On FliS, a flagellar export chaperone from Gammaproteobacteria, the nanobody studied here covers a helical surface where hydrophobic side chains lie among polar and acidic ones.

Target sequence: MRRAIKMYNHMNAQTQLTDASPHKVIQLLMAGAIDRLIKVSAMMENGSGNYHDTLANAIDIILALNSALDMEKGGEISENLNALYDYMQLQLVQANIEKDHKKVDEVVELIKTIKDGWDQISDQV

Starting nanobody: QLQLVESGGGLVQAGGSMRLSCAASRNIRAMKLGWHRQAPGKQRELVAKIIPTATKYADSVKGRFTISRDNTKNTVYLQMNSLKVEDTAVYYCAAKGVLSEVRYWGQGTQVTVSS

In silico complex, binder last:
């Protein structure tokens, strides 16, 4: 969680540290990765622009999401998400090597599927 | 929306084999996928499920049925061997996102095992 909060604060350069809940922090990280990867995919497809910093930031967000998993208490769910985040990282590296925007689009679709489920979980504490 | 379309059902002799397919309209890598069945007059029951890291089977089909997936085709399969008359049912493909409680269902495919 500390890495996720640090990443959230880095992405949010216009604002001071906030009291966002852990659930909200994860929502914002997922949205941030999606937004960045949509831009990367467009730049790869057009063959224009320098997307490398934007892609690196998206990969860092995925690593932060992965590091926020509670592998001891999360059980099967945390193992599944860990495997998915690992797959996403590998696909983004390969997409950059091949300049294949369709691999980036796949990662966007996967994060959206995970986020749809995350958004439905209650934020009650 | 996720759409699921089953195929491969029909009539088969007891002791025979059959393979069901379920095509998904979206990427299935972040999905929990499964097959359920409903025999006449019975409640729908889980037959098999597959998640990114594991498979699980009902005791009544263990060793005879195999669930698998082809992520590149967005398709999940149920291979059914050594079929018995009691396997006669409508078989439904089911899917839900890895964190979701909302399950999507196909329309089902009839499997009839004759003696």

The nanobody's CDR1 loop lies against target residues L84, Y87, E106, E109, L110 and T113. CDR2 meets E76 and N80, and CDR3 reaches N80, L81, G117 and W118. Numbering is sequential along each chain and follows no antibody scheme.

The structures and outcomes are all model predictions, so experiments might show something different. Each design makes substitutions in the parent, the best nanobody so far, and replaces it only by ranking higher.

## Position 53

In CDR2, T53 hydrogen bonds to the target's N80. What does T to E at position 53 do?

The design ranks far lower, and the nanobody can no longer be placed reliably on the target. Glutamate probably fails to reproduce the short hydroxyl contact, and it brings a negative charge near the target's E79.

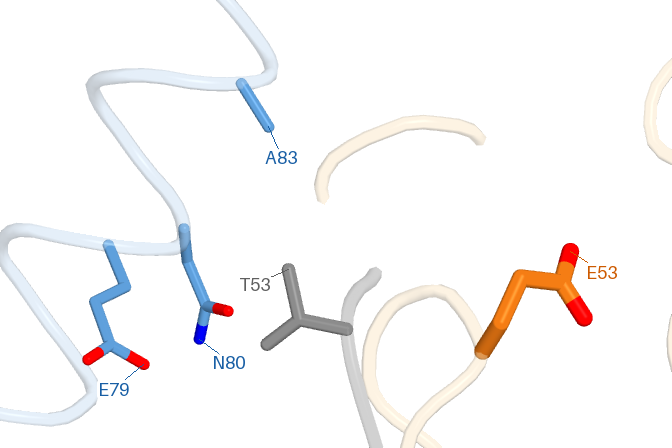
T to E at position 53, laid onto the parent's pose, with the old side chain gray, the new one orange and target residues E79, N80 and A83 blue. Throughout, dashed lines are the polar contacts of just the one model drawn; a bond that most other predictions lack is treated as absent in the text.

## Position 31

M31 in CDR1 only grazes the target's T113. How does M to Y at position 31 fare?

It ranks higher, and Y31 is carried forward. The tyrosine rests against T113, although the nanobody's A30 loses contact with the target's L84. A broad, rigid ring may offer T113 a steadier surface than flexible methionine does.

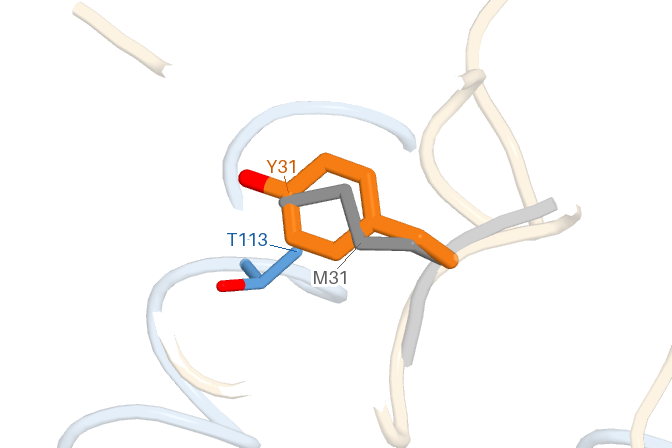
M to Y at position 31, beside target residue T113.

## Position 30

The neighboring CDR1 residue, A30, also touches the target's T113. What follows from A to M at position 30?

This design ranks far lower, with no dependable predicted pose. Alanine's methyl group sits close to the target helices, so a likely explanation is that methionine lacks room, however well its chemistry suits the nearby leucines.

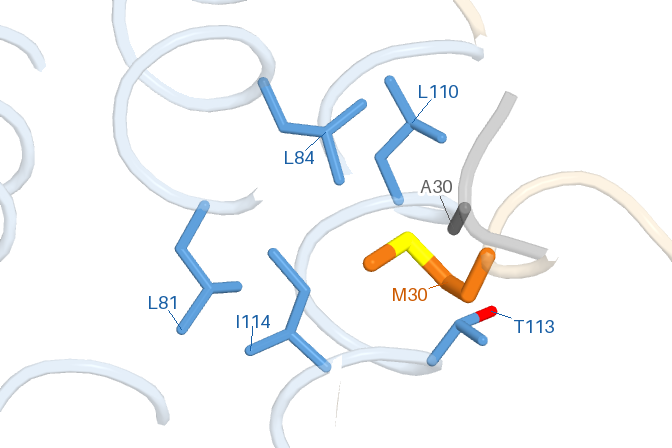
A to M at position 30, with target residues L81, L84, L110, T113 and I114.

## Position 29

R29 in CDR1 lies against the target's Y87, hydrogen bonds to it and forms a salt bridge with E106. Where does R to V at position 29 rank?

Far lower than the parent, and the arrangement of the complex becomes uncertain. Valine is short and uncharged, so it presumably cannot replace either polar interaction.

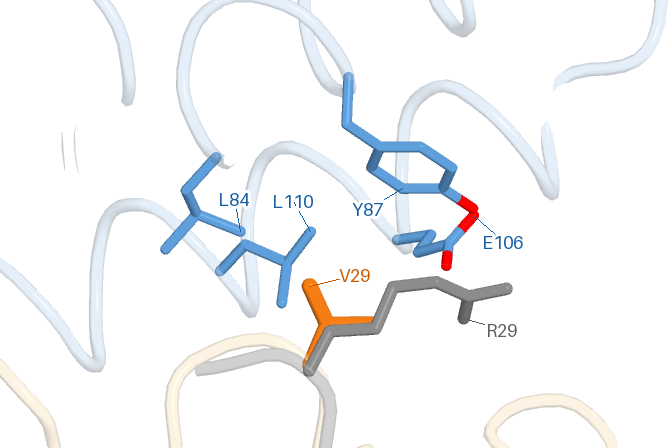
R to V at position 29, laid onto the parent's pose near target residues L84, Y87, E106 and L110.

## Positions 30 and 31

The nanobody's A30 and Y31 both contact the target's T113. What happens with A to M at position 30 together with Y to S at position 31?

The pair ranks far lower and yields no trustworthy pose. M30 alone already has this effect, and a smaller neighbor does not rescue it. The separate effect of serine cannot be read from this design.

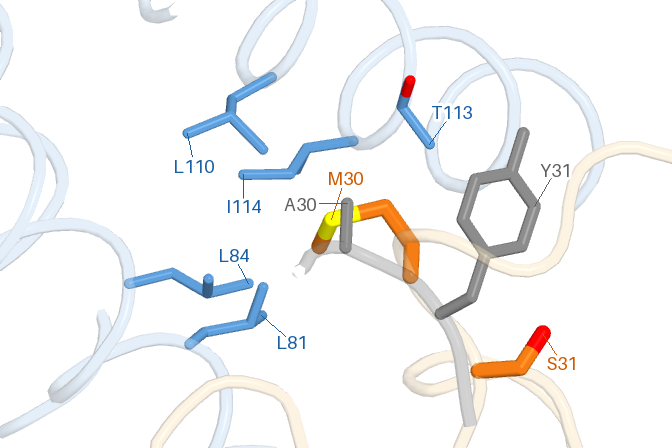
A to M at position 30 and Y to S at position 31, with target residues L81, L84, L110, T113 and I114.

## Threonine at 30

The parent still has A30 against the target's T113. How does A to T at position 30 compare?

It too ranks far lower, leaving the nanobody's placement in doubt. Threonine is only modestly larger than alanine, but it branches next to the backbone and adds a hydroxyl. Taken with methionine, it suggests a tight limit on size here.

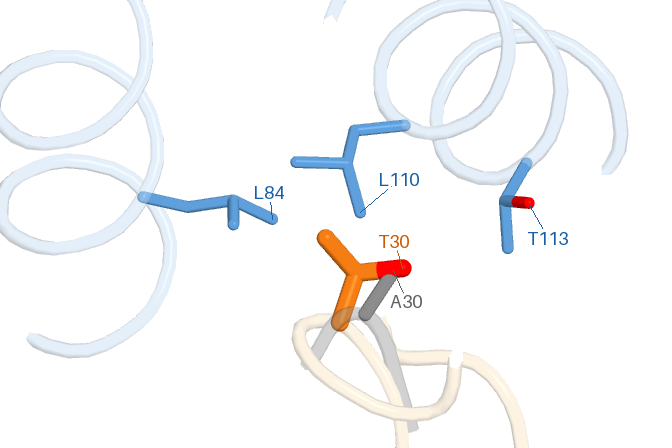
A to T at position 30, laid onto the parent's pose beside target residues L84, L110 and T113.

## Methionine at 29

The nanobody's R29 links to both Y87 and E106 on the target. What is the effect of R to M at position 29?

The result ranks far lower, and no reliable contacts can be assigned. Methionine keeps much of arginine's length but lacks its charged, hydrogen-donating tip. Since valine fares similarly, that tip is probably what the site needs.

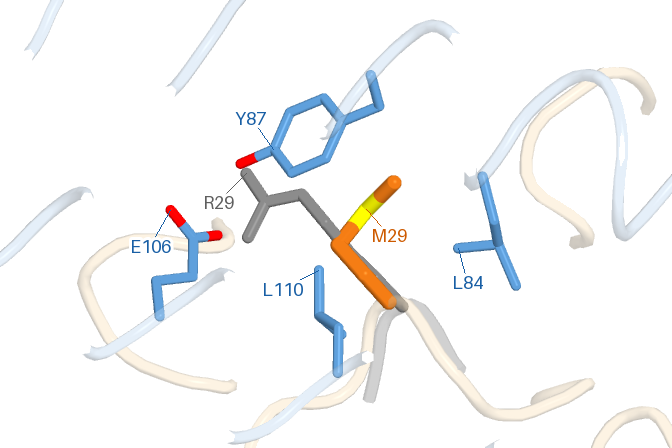
R to M at position 29, with target residues L84, Y87, E106 and L110.

## Position 99

L99 in CDR3 nestles against the target's L81, G117 and W118. What does L to I at position 99 do?

The design ranks about level with the parent, so L99 stays. Isoleucine keeps those contacts and also reaches the target's I77 and I114. This hydrophobic patch seems to accept either shape, and touching more residues does not in itself raise the rank.

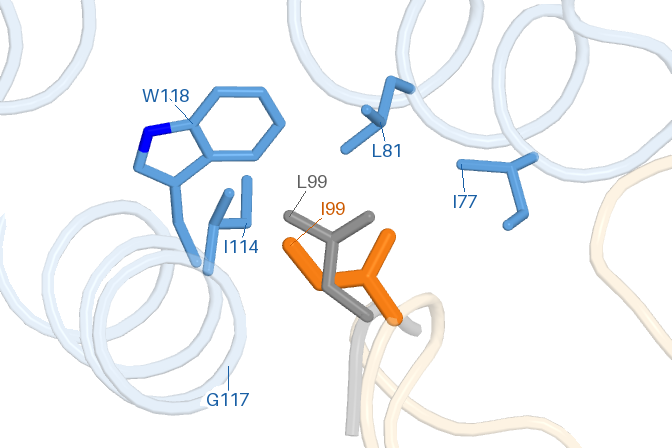
L to I at position 99, among target residues I77, L81, I114, G117 and W118.

## Position 51

I51 in CDR2 leans on the target's E76. How does I to T at position 51 fare?

This design ranks far higher and becomes the parent. T51 hydrogen bonds to the target's N80. Elsewhere, the nanobody's A30 and V98 both gain contact with the target's L84, while V98 leaves L81. Trading a nonpolar group beside an acid for a small hydrogen-bonding one probably suits this polar area, and may let the other loops settle differently.

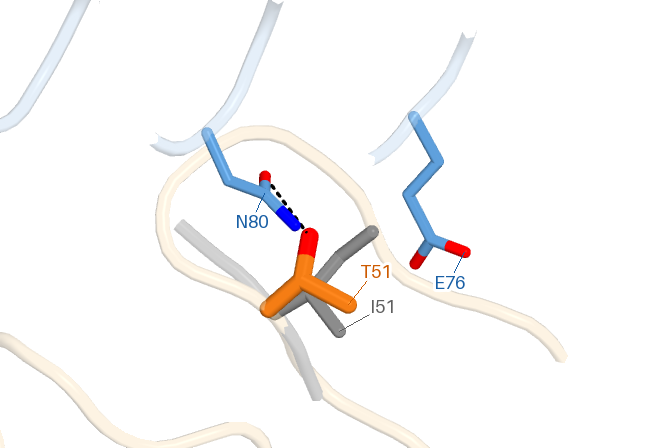
I to T at position 51, with target residues E76 and N80.

## Positions 53 and 98

T53 in CDR2 hydrogen bonds to the target's N80, and V98 in CDR3 now touches its L84. What comes of T to N at position 53 with V to E at position 98?

Together they rank far lower, without a credible pose. Glutamate would put a charge against hydrophobic surface, and asparagine may not preserve the geometry of the bond to N80. Either or both could be responsible.

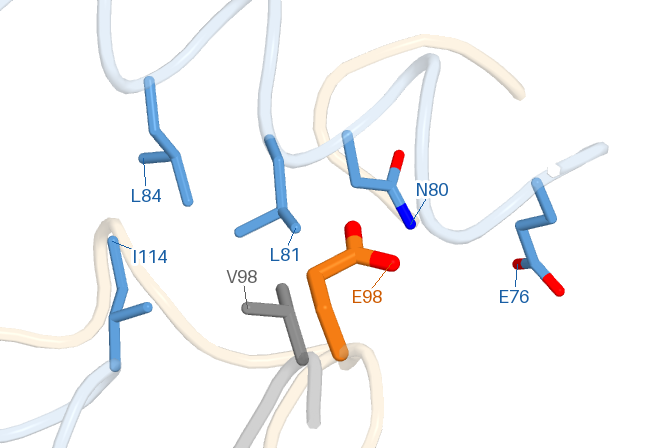
V to E at position 98, laid onto the parent's pose among target residues E76, N80, L81, L84 and I114.

## Position 27

N27 in CDR1 hydrogen bonds to the target's E106, makes a backbone hydrogen bond with E109 and touches L110. Where does N to E at position 27 rank?

It ranks lower. E27 loses those contacts and sits close to the negative charge of E106, so repulsion is a likely contributor. A new contact between the nanobody's L99 and the target's I114 does not make up the difference.

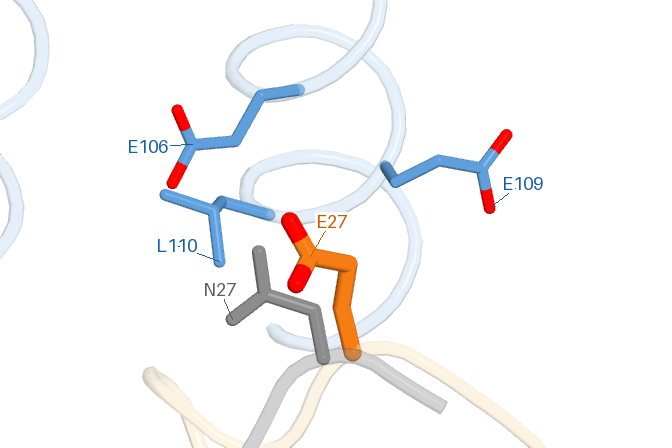
N to E at position 27, with target residues E106, E109 and L110.

## Positions 32 and 33

In CDR1, K32 brushes the target's E76 and N80, while L33 makes no consistent contact with FliS. What happens with K to V at position 32 and L to V at position 33?

The design ranks higher, and both valines pass into the parent. V32 only skims N80 and V33 has no lasting target contact, so the contacts do not explain the gain. Neither substitution can be credited alone.

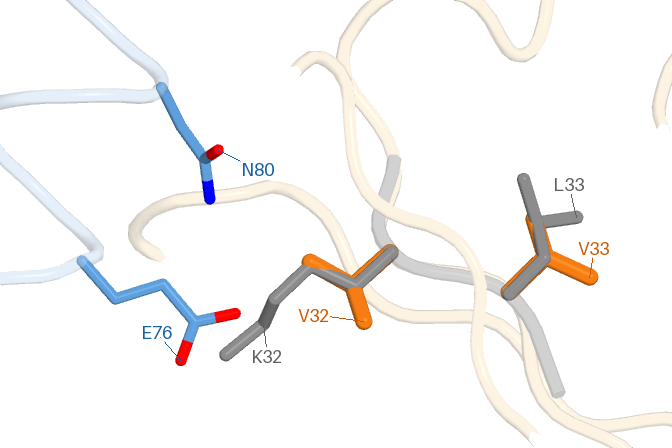
K to V at position 32 and L to V at position 33, with target residues E76 and N80.

## Positions 51 and 52

In CDR2, T51 hydrogen bonds to the target's N80, and P52 rests on N80 and L84. How does T to L at position 51 fare alongside P to V at position 52?

The combination ranks far lower, and the nanobody shifts on the target. L51 now lies against N80 and L84, and V52 against L84 and Y87. New contacts appear, including a salt bridge from the nanobody's K96 to the target's E76, but in CDR1, N27 loses its bond to E106 and R29 loses its hold on Y87. Removing the hydroxyl, the rigid proline or both may disturb how the loops fit the target together.

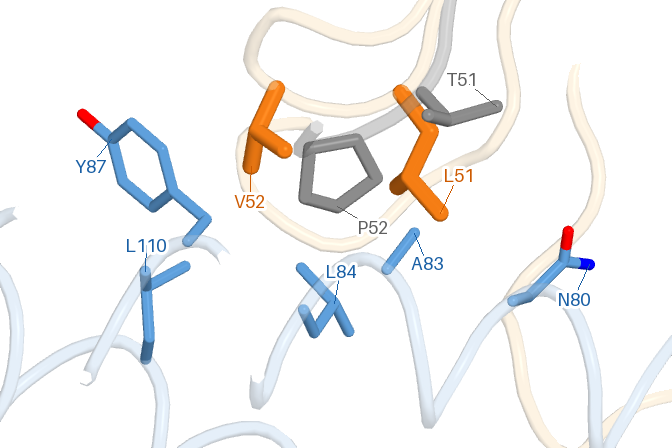
T to L at position 51 and P to V at position 52, with the parent laid onto the new pose near target residues N80, A83, L84, Y87 and L110.

## Positions 27 and 99

The nanobody's N27 hydrogen bonds to the target's E106, and its L99 contacts L81, G117 and W118. What follows from N to R at position 27 with L to V at position 99?

This design ranks lower. R27 touches E106 and forms both a salt bridge and a backbone hydrogen bond with E109, while V99 keeps leucine's partners. The target's L84 gains contact with R29 and loses it with A30. The missing hydrogen bond to E106 or valine's smaller bulk may outweigh the new salt bridge, but the two effects cannot be separated.

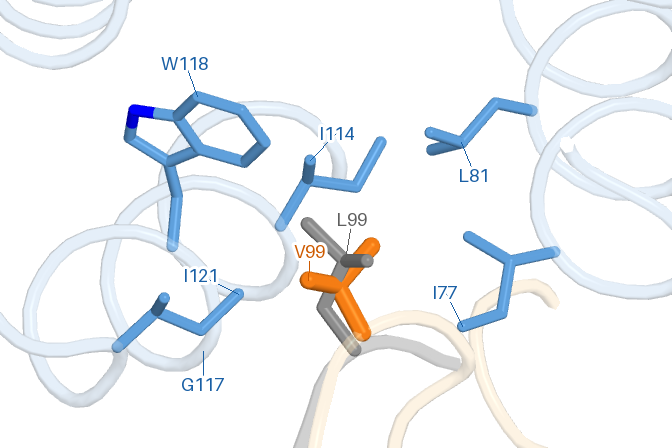
L to V at position 99, among target residues I77, L81, I114, G117, W118 and I121.

## Serine at 53

The parent's T53 still hydrogen bonds to the target's N80. What does T to S at position 53 do?

The rank is essentially unchanged, and T53 stays. Serine keeps the bond and also touches the target's E79. Set beside the glutamate result, this suggests that a small hydroxyl-bearing side chain matters more than threonine's methyl group.

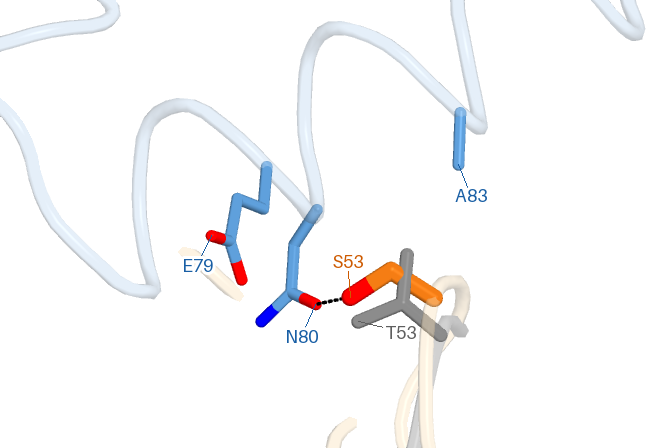
T to S at position 53, with target residues E79, N80 and A83.

## Position 26

R26 in CDR1 makes only glancing contact with the target's E109. How does R to Y at position 26 compare?

It ranks lower. Y26 has just as little contact with E109, and the nanobody's R29 gains contact with the target's L84, so the contacts offer no clear reason. Losing a positive charge near an acidic surface is one possibility.

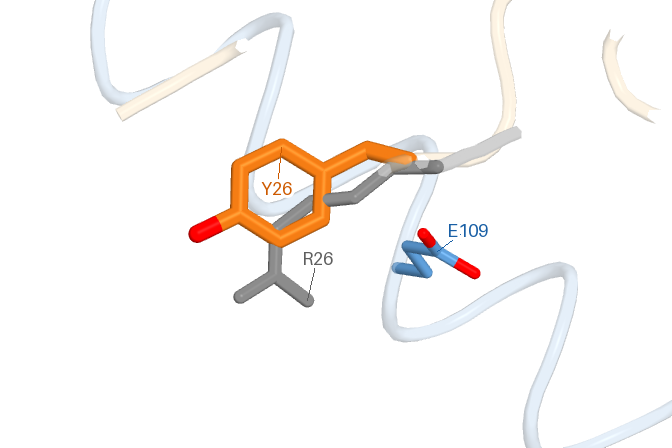
R to Y at position 26, beside target residue E109.

## Position 49

K49 in CDR2 forms a salt bridge with the target's E76. Where does K to H at position 49 rank?

About even with the parent, which keeps K49. Histidine makes no persistent target contact, so the salt bridge appears to contribute little, perhaps because water competes for both charges.

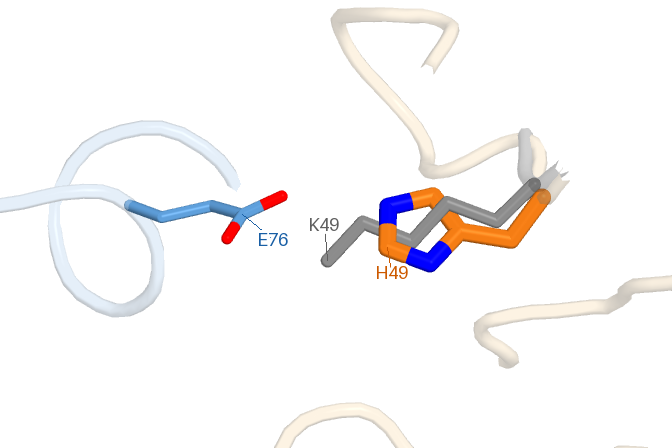
K to H at position 49, beside target residue E76.

## What the predictions favor

The best design overall ranks far higher than the start and has a confidently predicted interface. It carries M to Y at position 31, K to V at position 32, L to V at position 33 and I to T at position 51.

Final nanobody: QLQLVESGGGLVQAGGSMRLSCAASRNIRAYVVGWHRQAPGKQRELVAKITPTATKYADSVKGRFTISRDNTKNTVYLQMNSLKVEDTAVYYCAAKGVLSEVRYWGQGTQVTVSS

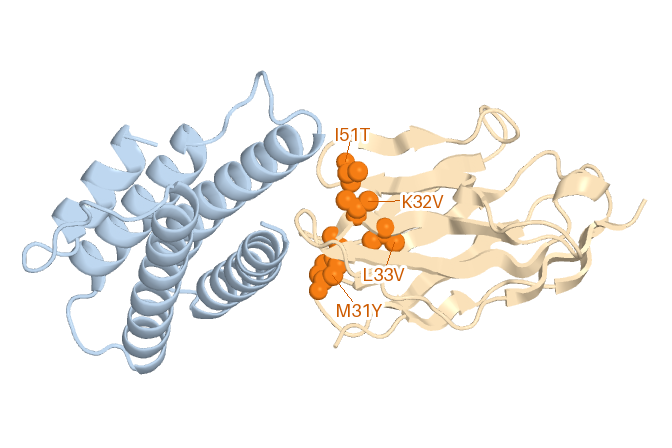
The whole final complex, with the target pale blue, the nanobody pale orange and side chains that differ from the start as orange spheres.

In CDR1, the predictions favor asparagine at 27 to hydrogen bond with the target's E106, arginine at 29 to engage Y87 and E106, a small alanine at 30 against L84 and T113, and tyrosine at 31 against T113. Arginine is preferred to tyrosine at 26, and the valines at 32 and 33 are favored as a pair, for reasons the contacts leave open.

In CDR2, they favor small hydroxyl side chains around the target's N80: threonine at 51 and threonine or serine at 53, with proline retained between them. In CDR3, they favor hydrophobic contact, with valine retained at 98 against the target's L84 and leucine or isoleucine at 99 against L81, G117 and W118.

For predicted binding, the things to avoid are extra bulk at 30, loss of arginine's charged tip at 29, and glutamate at 27 or 53, near the target's own acids. Glutamate at 98, leucine at 51 and valine at 52 also call for caution, though each appears only alongside another substitution.